Nanobody substitutions against a Bacteroidales sorting domain protein

Target sequence: MAKLYQNSPNPFKTETKIRFEIPQLVNSARLYICNMTGTLLKSIAINQRGPGNVIINANEFNSGMYLYSLVNDGKIIDTKQMLLTE

Starting nanobody: QVKLQESGGGLVQPGGSLRLSCASSVPLSRLLRMGWYRQAPGKQRELVAGITTVGITNYADSVKGRFTISRDDAKNTVFLQMNSLTTEDTAVYYCNAAQLGASGLSHYWGQGTQVTVSS

Predicted complex (target, then binder):
Amino acid sequence: MAKLYQNSPNPFKTETKIRFEIPQLVNSARLYICNMTGTLLKSIAINQRGPGNVIINANEFNSGMYLYSLVNDGKIIDTKQMLLTE
Amino acid sequence: QVKLQESGGGLVQPGGSLRLSCASSVPLSRLLRMGWYRQAPGKQRELVAGITTVGITNYADSVKGRFTISRDDAKNTVFLQMNSLTTEDTAVYYCNAAQLGASGLSHYWGQGTQVTVSS
């Protein structure tokens, strides 16, 4: 069963880890990072199946709140929020 | 395909209220964000209010404190409560949905509903 976990640490200052679980039969998996107005900021292809994670560095974004969504085979699995502090 | 149907527009006097509805053909949980935009004659379409799938809202400065966006996931519907209306609020109001898919972000628009604030 696909799962998206809350990032840790949250809030974060330097980096944060986003963990997920992606079933073996999923053909396409992506993690998207968007701002609060729904603008797409980053798209990350996920080639790993089963448990996995990505690391997000604070230097890629300004301080603020962001959404991240796991999308498997074109469908949103879950969306969570994360807070980047200075 | 996401289909959006607006309703609730009409003619209202200054100081009055209206509630707009936007019904989605898909569950709101499959959409990253829904929002209301408006376009007055001769002007560009502008954001009025938005709500994300996690419940976070944002508003244009011109409507803060007067308009409230909300969602009802069981009815696949997003609402815009508009209070203390003025003639400056006269416009066609459009519902928008942002959907994340395999190819990134796609936007879908309703046909619009006319709001006219006039004495």

The target is a secretion system C-terminal sorting domain-containing protein from a Bacteroidales bacterium, possibly a single domain of it. The site spans strand residues, including Tyr32, Cys34, Leu67, Ile76, Thr79 and Gln81, and adjoining loops. At the start, the nanobody's CDR1 lies against the target's Cys34, Thr37 and Leu67, its CDR2 against Met36, Leu67, Thr79 and Gln81, and its CDR3 against Tyr32, Cys34 and Ile76.

All structures and effects on binding here are computed, not measured. Numbering runs sequentially along each chain and follows no antibody scheme. Every substitution is in the nanobody, and each variant is built on and compared with the incumbent, the best design so far.

1. Asparagine in place of Gly101, in CDR3, is predicted to impair binding. The backbone hydrogen bond to the target's Tyr32 survives, and the new side chain finds no partner. The contacts do not explain the loss, though the loop may need glycine's flexibility here.

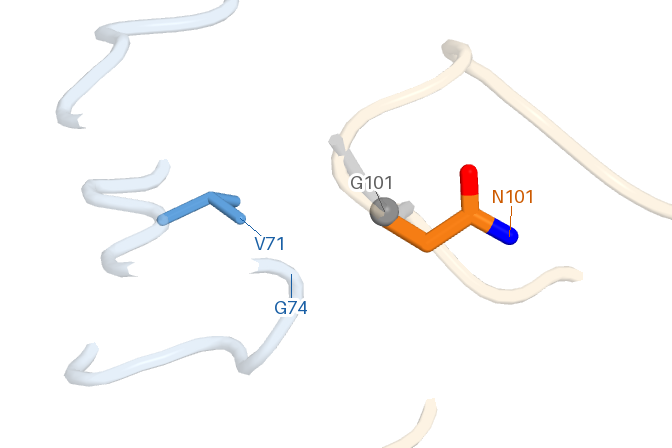
Asparagine in place of Gly101 near the target's Val71 and Gly74, with the old residue gray, the new one orange and target residues blue. Only one of the repeated predictions is pictured each time, with dashes for its possible hydrogen bonds; the description keeps to bonds found in a majority of the models.

2. With phenylalanine in place of Leu100, in CDR3, the predicted effect is negative. The ring keeps leucine's contacts with the target's Tyr32, Cys34 and Ile76 and also reaches Ser69 and Val71. However, the nanobody's Ala102 and Gly104 lose their backbone hydrogen bonds to target Tyr32, suggesting that the extra bulk displaces the loop.

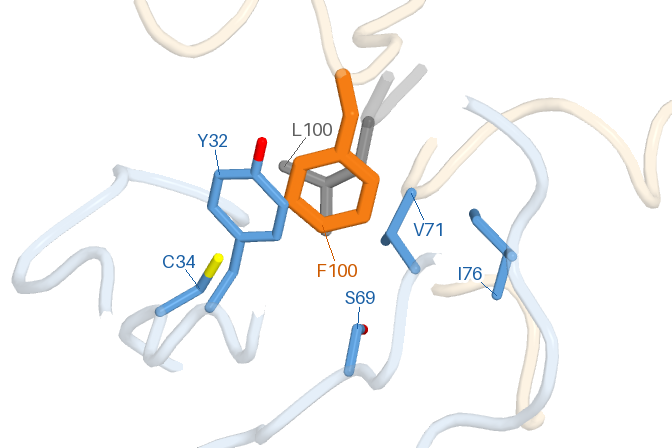
Phenylalanine in place of Leu100, with the target's Tyr32, Cys34, Ser69, Val71 and Ile76.

3. Lysine in place of Arg33, in CDR1, together with tyrosine in place of Thr53, in CDR2, is predicted to impair binding severely. The original residues rest against the target's Thr37 and Thr79, respectively, but the variant cannot be placed reliably on the target. Losing the guanidinium group or adding a large ring could each be responsible.

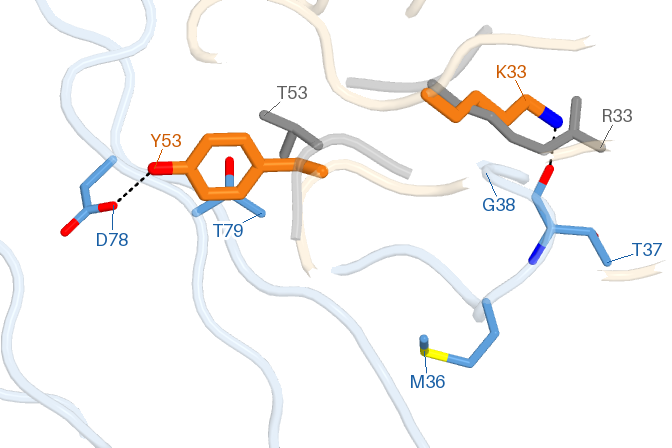
Lysine in place of Arg33 and tyrosine in place of Thr53, with target residues including Thr37 and Thr79.

4. Arginine in place of both Ala102 and His107, in CDR3, is predicted to improve binding. Arg102 retains the backbone hydrogen bond to the target's Tyr32, lies along its Asp73 and Gly74, and forms a salt bridge and a hydrogen bond to the backbone at Asp73. Arg107 bonds to the backbone of target Gly38, whereas histidine has no stable contact. Long hydrogen-bond donors seem to suit these flanking loops, though neither substitution can be credited alone. Both pass into the new incumbent.

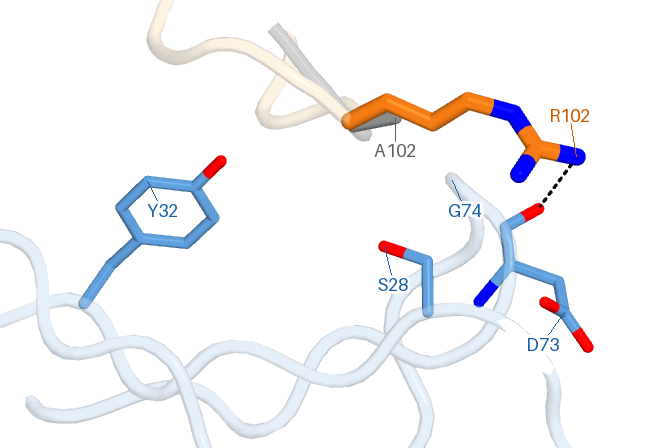
Arginine in place of Ala102, with the target's Ser28, Tyr32, Asp73 and Gly74.

5. Proline in place of Arg33 and alanine in place of Ile56, in CDR2, have a strongly negative predicted effect. In the incumbent, Arg33 touches the target's Thr37 and hydrogen-bonds to its backbone, while Ile56 meets target Met36. The variant's binding mode is uncertain. Proline cannot donate a hydrogen bond and may distort CDR1, but its effect is not separated from alanine's.

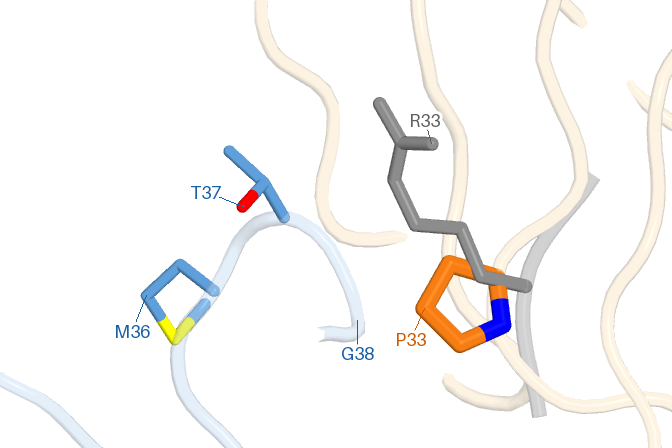
Proline in place of Arg33, overlaid on the incumbent's pose, with the target's Met36, Thr37 and Gly38.

6. Alanine in place of Leu105, in CDR3, leaves predicted binding essentially unchanged. The methyl group still touches the target's Leu40, and some contacts appear elsewhere, including nanobody Leu100 with target Val71. Leucine's full length therefore seems dispensable, but the incumbent stays.

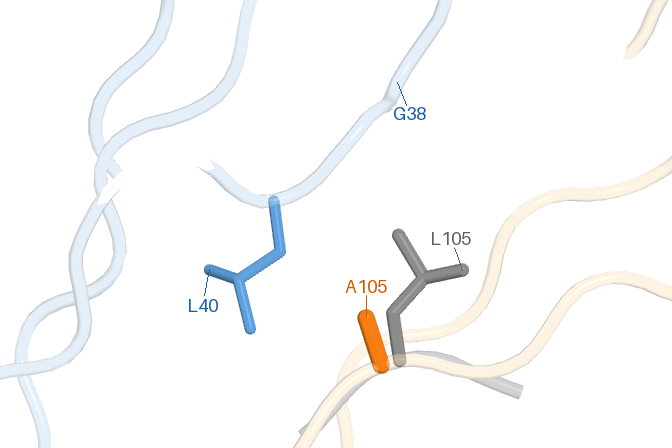
Alanine in place of Leu105, with the target's Gly38 and Leu40.

7. Serine in place of Leu31, in CDR1, combined with valine in place of Thr53, is predicted to impair binding. Position 31 only grazes the target's Ile76 in either form, and valine meets target Thr79 as threonine does. Farther off, nanobody Arg102 loses its bond to the backbone of target Asp73, and nanobody Leu105 leaves target Leu40. The local contacts do not reveal which substitution is responsible.

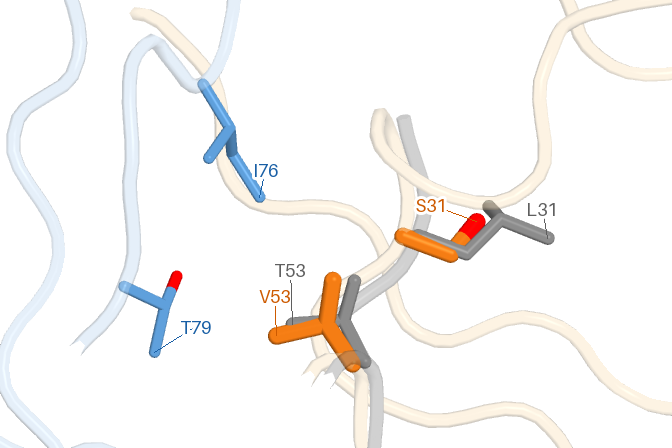
Serine in place of Leu31 and valine in place of Thr53, with the target's Ile76 and Thr79.

8. For glutamine in place of Val54, in CDR2, the predicted effect is large and negative. Glutamine still touches the target's Thr79, but nanobody Thr53 loses that contact, and nanobody Leu32 parts from target Cys34. New framework contacts with the target's Met36 and Thr37 suggest that the longer, polar side chain shifts how the nanobody sits.

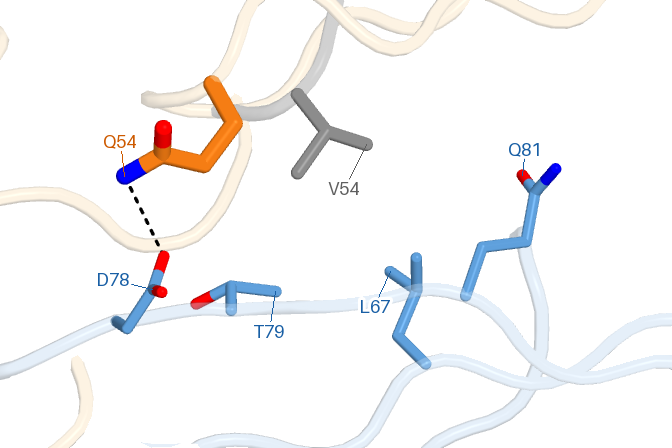
Glutamine in place of Val54, with the target's Leu67, Asp78, Thr79 and Gln81.

9. Serine in place of Leu100 is predicted to impair binding sharply. Leucine covers the target's Tyr32, Cys34 and Ile76, and without it no dependable arrangement of the complex emerges. A small hydroxyl side chain probably leaves this nonpolar patch unfilled. Taken with the phenylalanine result, this points to a medium-sized hydrophobic residue.

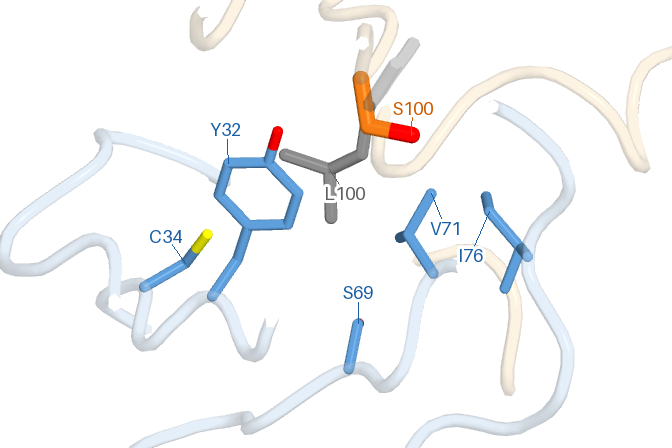
Serine in place of Leu100, with the target's Tyr32, Cys34, Ser69, Val71 and Ile76.

10. With isoleucine in place of Thr53, the predicted effect is positive. Isoleucine keeps the contact with the target's Thr79 and extends to its Ile76, while nanobody Leu100 picks up target Val71. The gain plausibly comes from nonpolar reach: valine, in its paired variant, does not get to Ile76, and tyrosine may be too large. This variant becomes the incumbent.

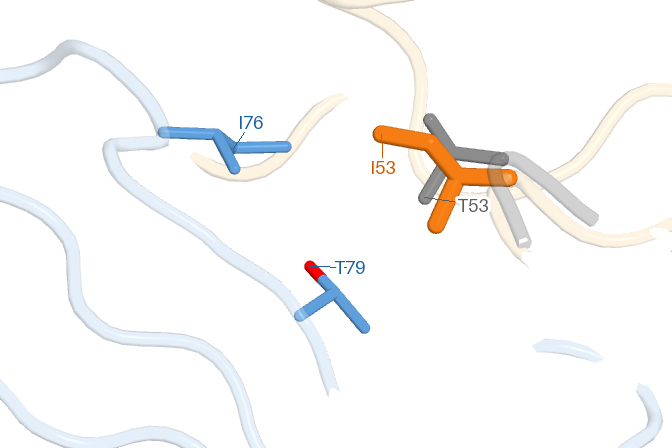
Isoleucine in place of Thr53, with the target's Ile76 and Thr79.

11. Tyrosine in place of Leu105 is predicted to impair binding substantially. It stays against the target's Leu40 and hydrogen-bonds to the backbone of target Gly38, but nanobody Arg107 loses its own bond to that glycine. Since alanine is tolerated here, the likely problem is a large ring crowding the loop and competing with the arginine.

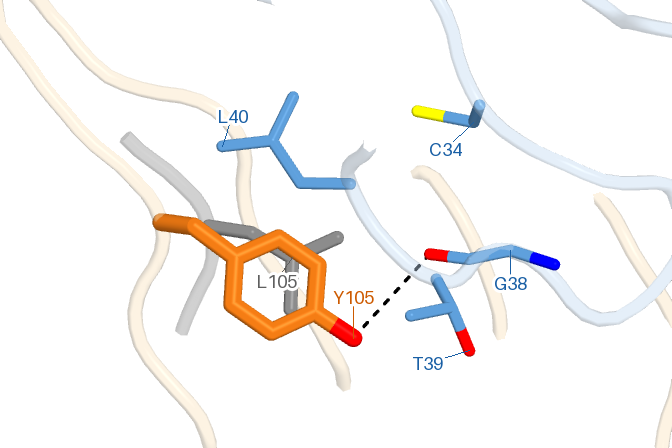
Tyrosine in place of Leu105, with the target's Cys34, Gly38, Thr39 and Leu40.

12. Serine in place of Ile56 is predicted to improve binding. Nonpolar contact with the target's Met36 gives way to a hydrogen bond with its Gln81. Nanobody Val54 also comes against Gln81, and nanobody Arg33 regains its bond to the backbone of target Thr37. A small hydroxyl group appears to suit the glutamine amide and may let CDR2 settle closer. The serine is carried forward in the new incumbent.

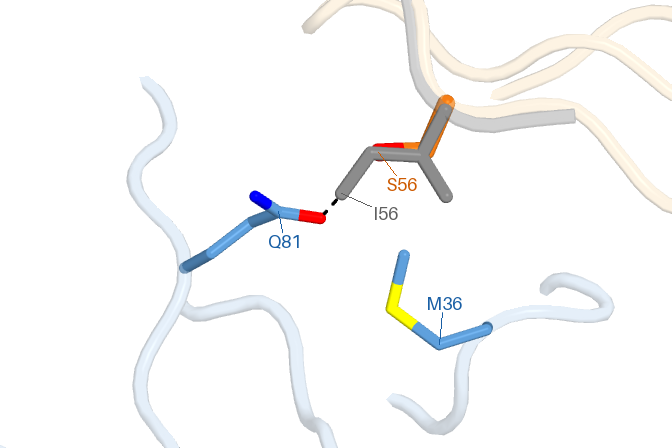
Serine in place of Ile56, with the target's Met36 and Gln81.

13. Asparagine in place of Arg33, with tyrosine in place of Leu100, has a markedly negative predicted effect. Asparagine preserves the hydrogen bond to the backbone of target Thr37 but not the packing. Tyrosine adds contact with the target's Cys34 and a hydrogen bond to its Ser69, yet nanobody Arg102 and Gly104 lose their backbone bonds to target Tyr32. The resemblance to phenylalanine in variant 2 casts suspicion on the ring, although asparagine may contribute.

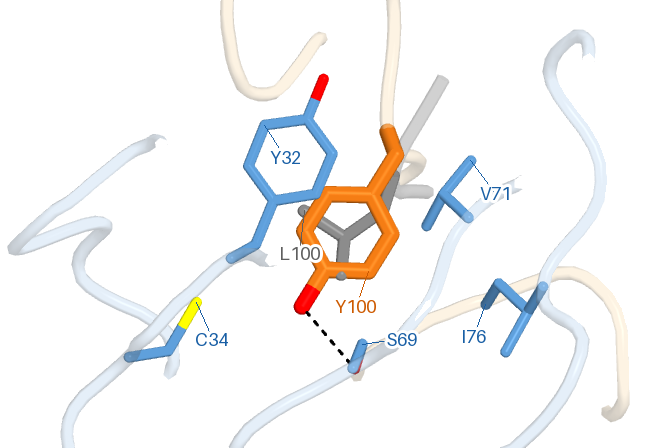
Tyrosine in place of Leu100, with the target's Tyr32, Cys34, Ser69, Val71 and Ile76.

14. With asparagine in place of Ser103, in CDR3, the predicted effect is about neutral. Either residue merely brushes the target's Tyr32, so this side chain probably contributes little. Nanobody Leu100 recovers contact with target Cys34 to no evident benefit, and the incumbent is retained.

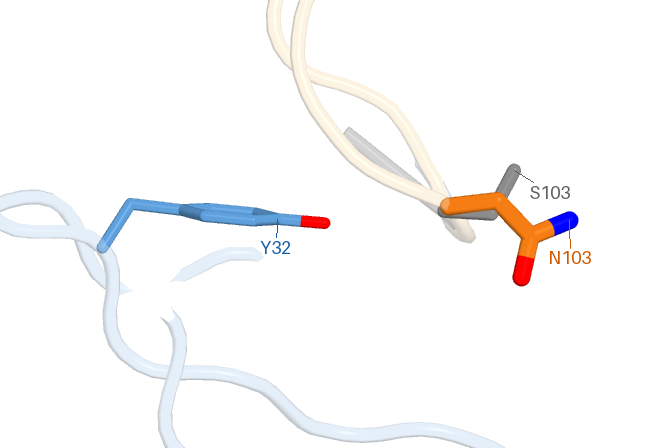
Asparagine in place of Ser103, with the target's Tyr32.

15. Lysine in place of Arg30, in CDR1, and valine in place of Gly104, in CDR3, are together predicted to impair binding greatly. Arginine sits near the target's similarly charged Lys75, while its replacement only skims target Ile76. Valine loses glycine's backbone hydrogen bond to target Tyr32. A branched side chain may prevent the loop shape that bond requires, but neither substitution is tested alone.

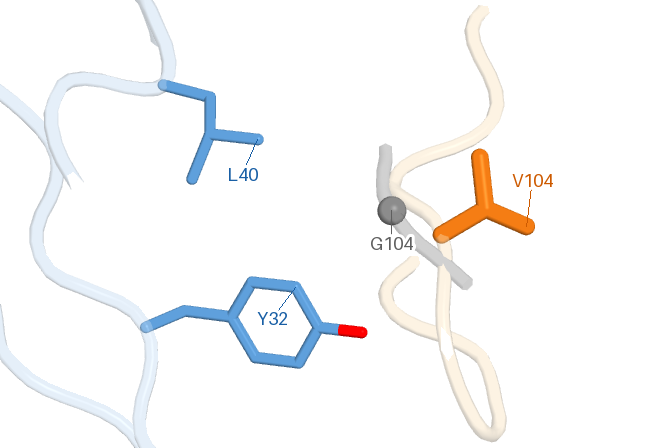
Valine in place of Gly104, with the target's Tyr32 and Leu40.

16. Alanine in place of Leu32, in CDR1, has a heavily negative predicted effect. Leucine lies on the target's Cys34 and Leu67, and once it is shortened the complex can no longer be modelled with confidence. A methyl group is probably too small to cover this hydrophobic surface.

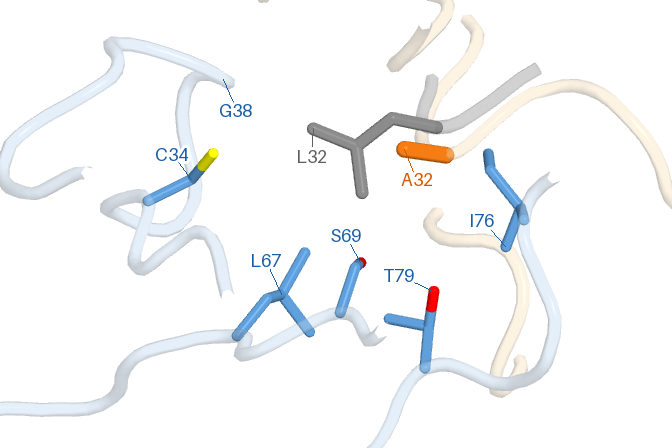
Alanine in place of Leu32, with target residues including Cys34 and Leu67.

The best design overall is variant 12, which carries Ile53, Ser56, Arg102 and Arg107. Its interface is modelled with confidence, and it is predicted to bind far better than the starting nanobody.

Final nanobody: QVKLQESGGGLVQPGGSLRLSCASSVPLSRLLRMGWYRQAPGKQRELVAGITIVGSTNYADSVKGRFTISRDDAKNTVFLQMNSLTTEDTAVYYCNAAQLGRSGLSRYWGQGTQVTVSS

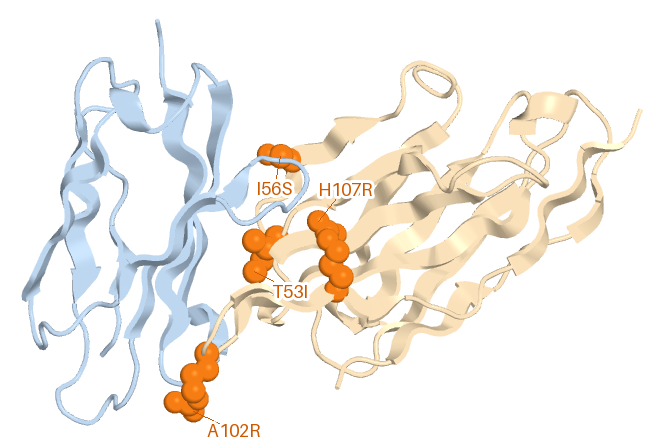
The final complex, with the target pale blue, the nanobody pale orange and side chains that differ from the start as orange spheres.

The predictions favor an aliphatic core on the target's strands. Nanobody Leu32 covers the target's Cys34 and Leu67, and Leu100 covers its Tyr32, Val71 and Ile76. In CDR2, Ile53 spans the target's Ile76 and Thr79, with compact Val54 against its Thr79 and Gln81. Backbone hydrogen bonds from nanobody residues 101, 102 and 104 to target Tyr32 appear to anchor CDR3, and the glycines at 101 and 104 are best kept.

Around this core, the predictions favor polar side chains with specific partners: Ser56 for the target's Gln81 and, tested only as a pair, Arg102 for its Asp73 and Arg107 for the backbone of its Thr37 and Gly38. Nanobody Arg33, which also bonds to the Thr37 backbone, is prudent to retain, although it is never replaced alone. There is some latitude at nanobody positions 103 and 105, which accept asparagine and alanine, respectively.

The predictions disfavor small side chains at nanobody positions 32 and 100, glutamine at 54, and aromatic rings at 100 and 105, where added contacts come at the expense of CDR3's existing hydrogen bonds.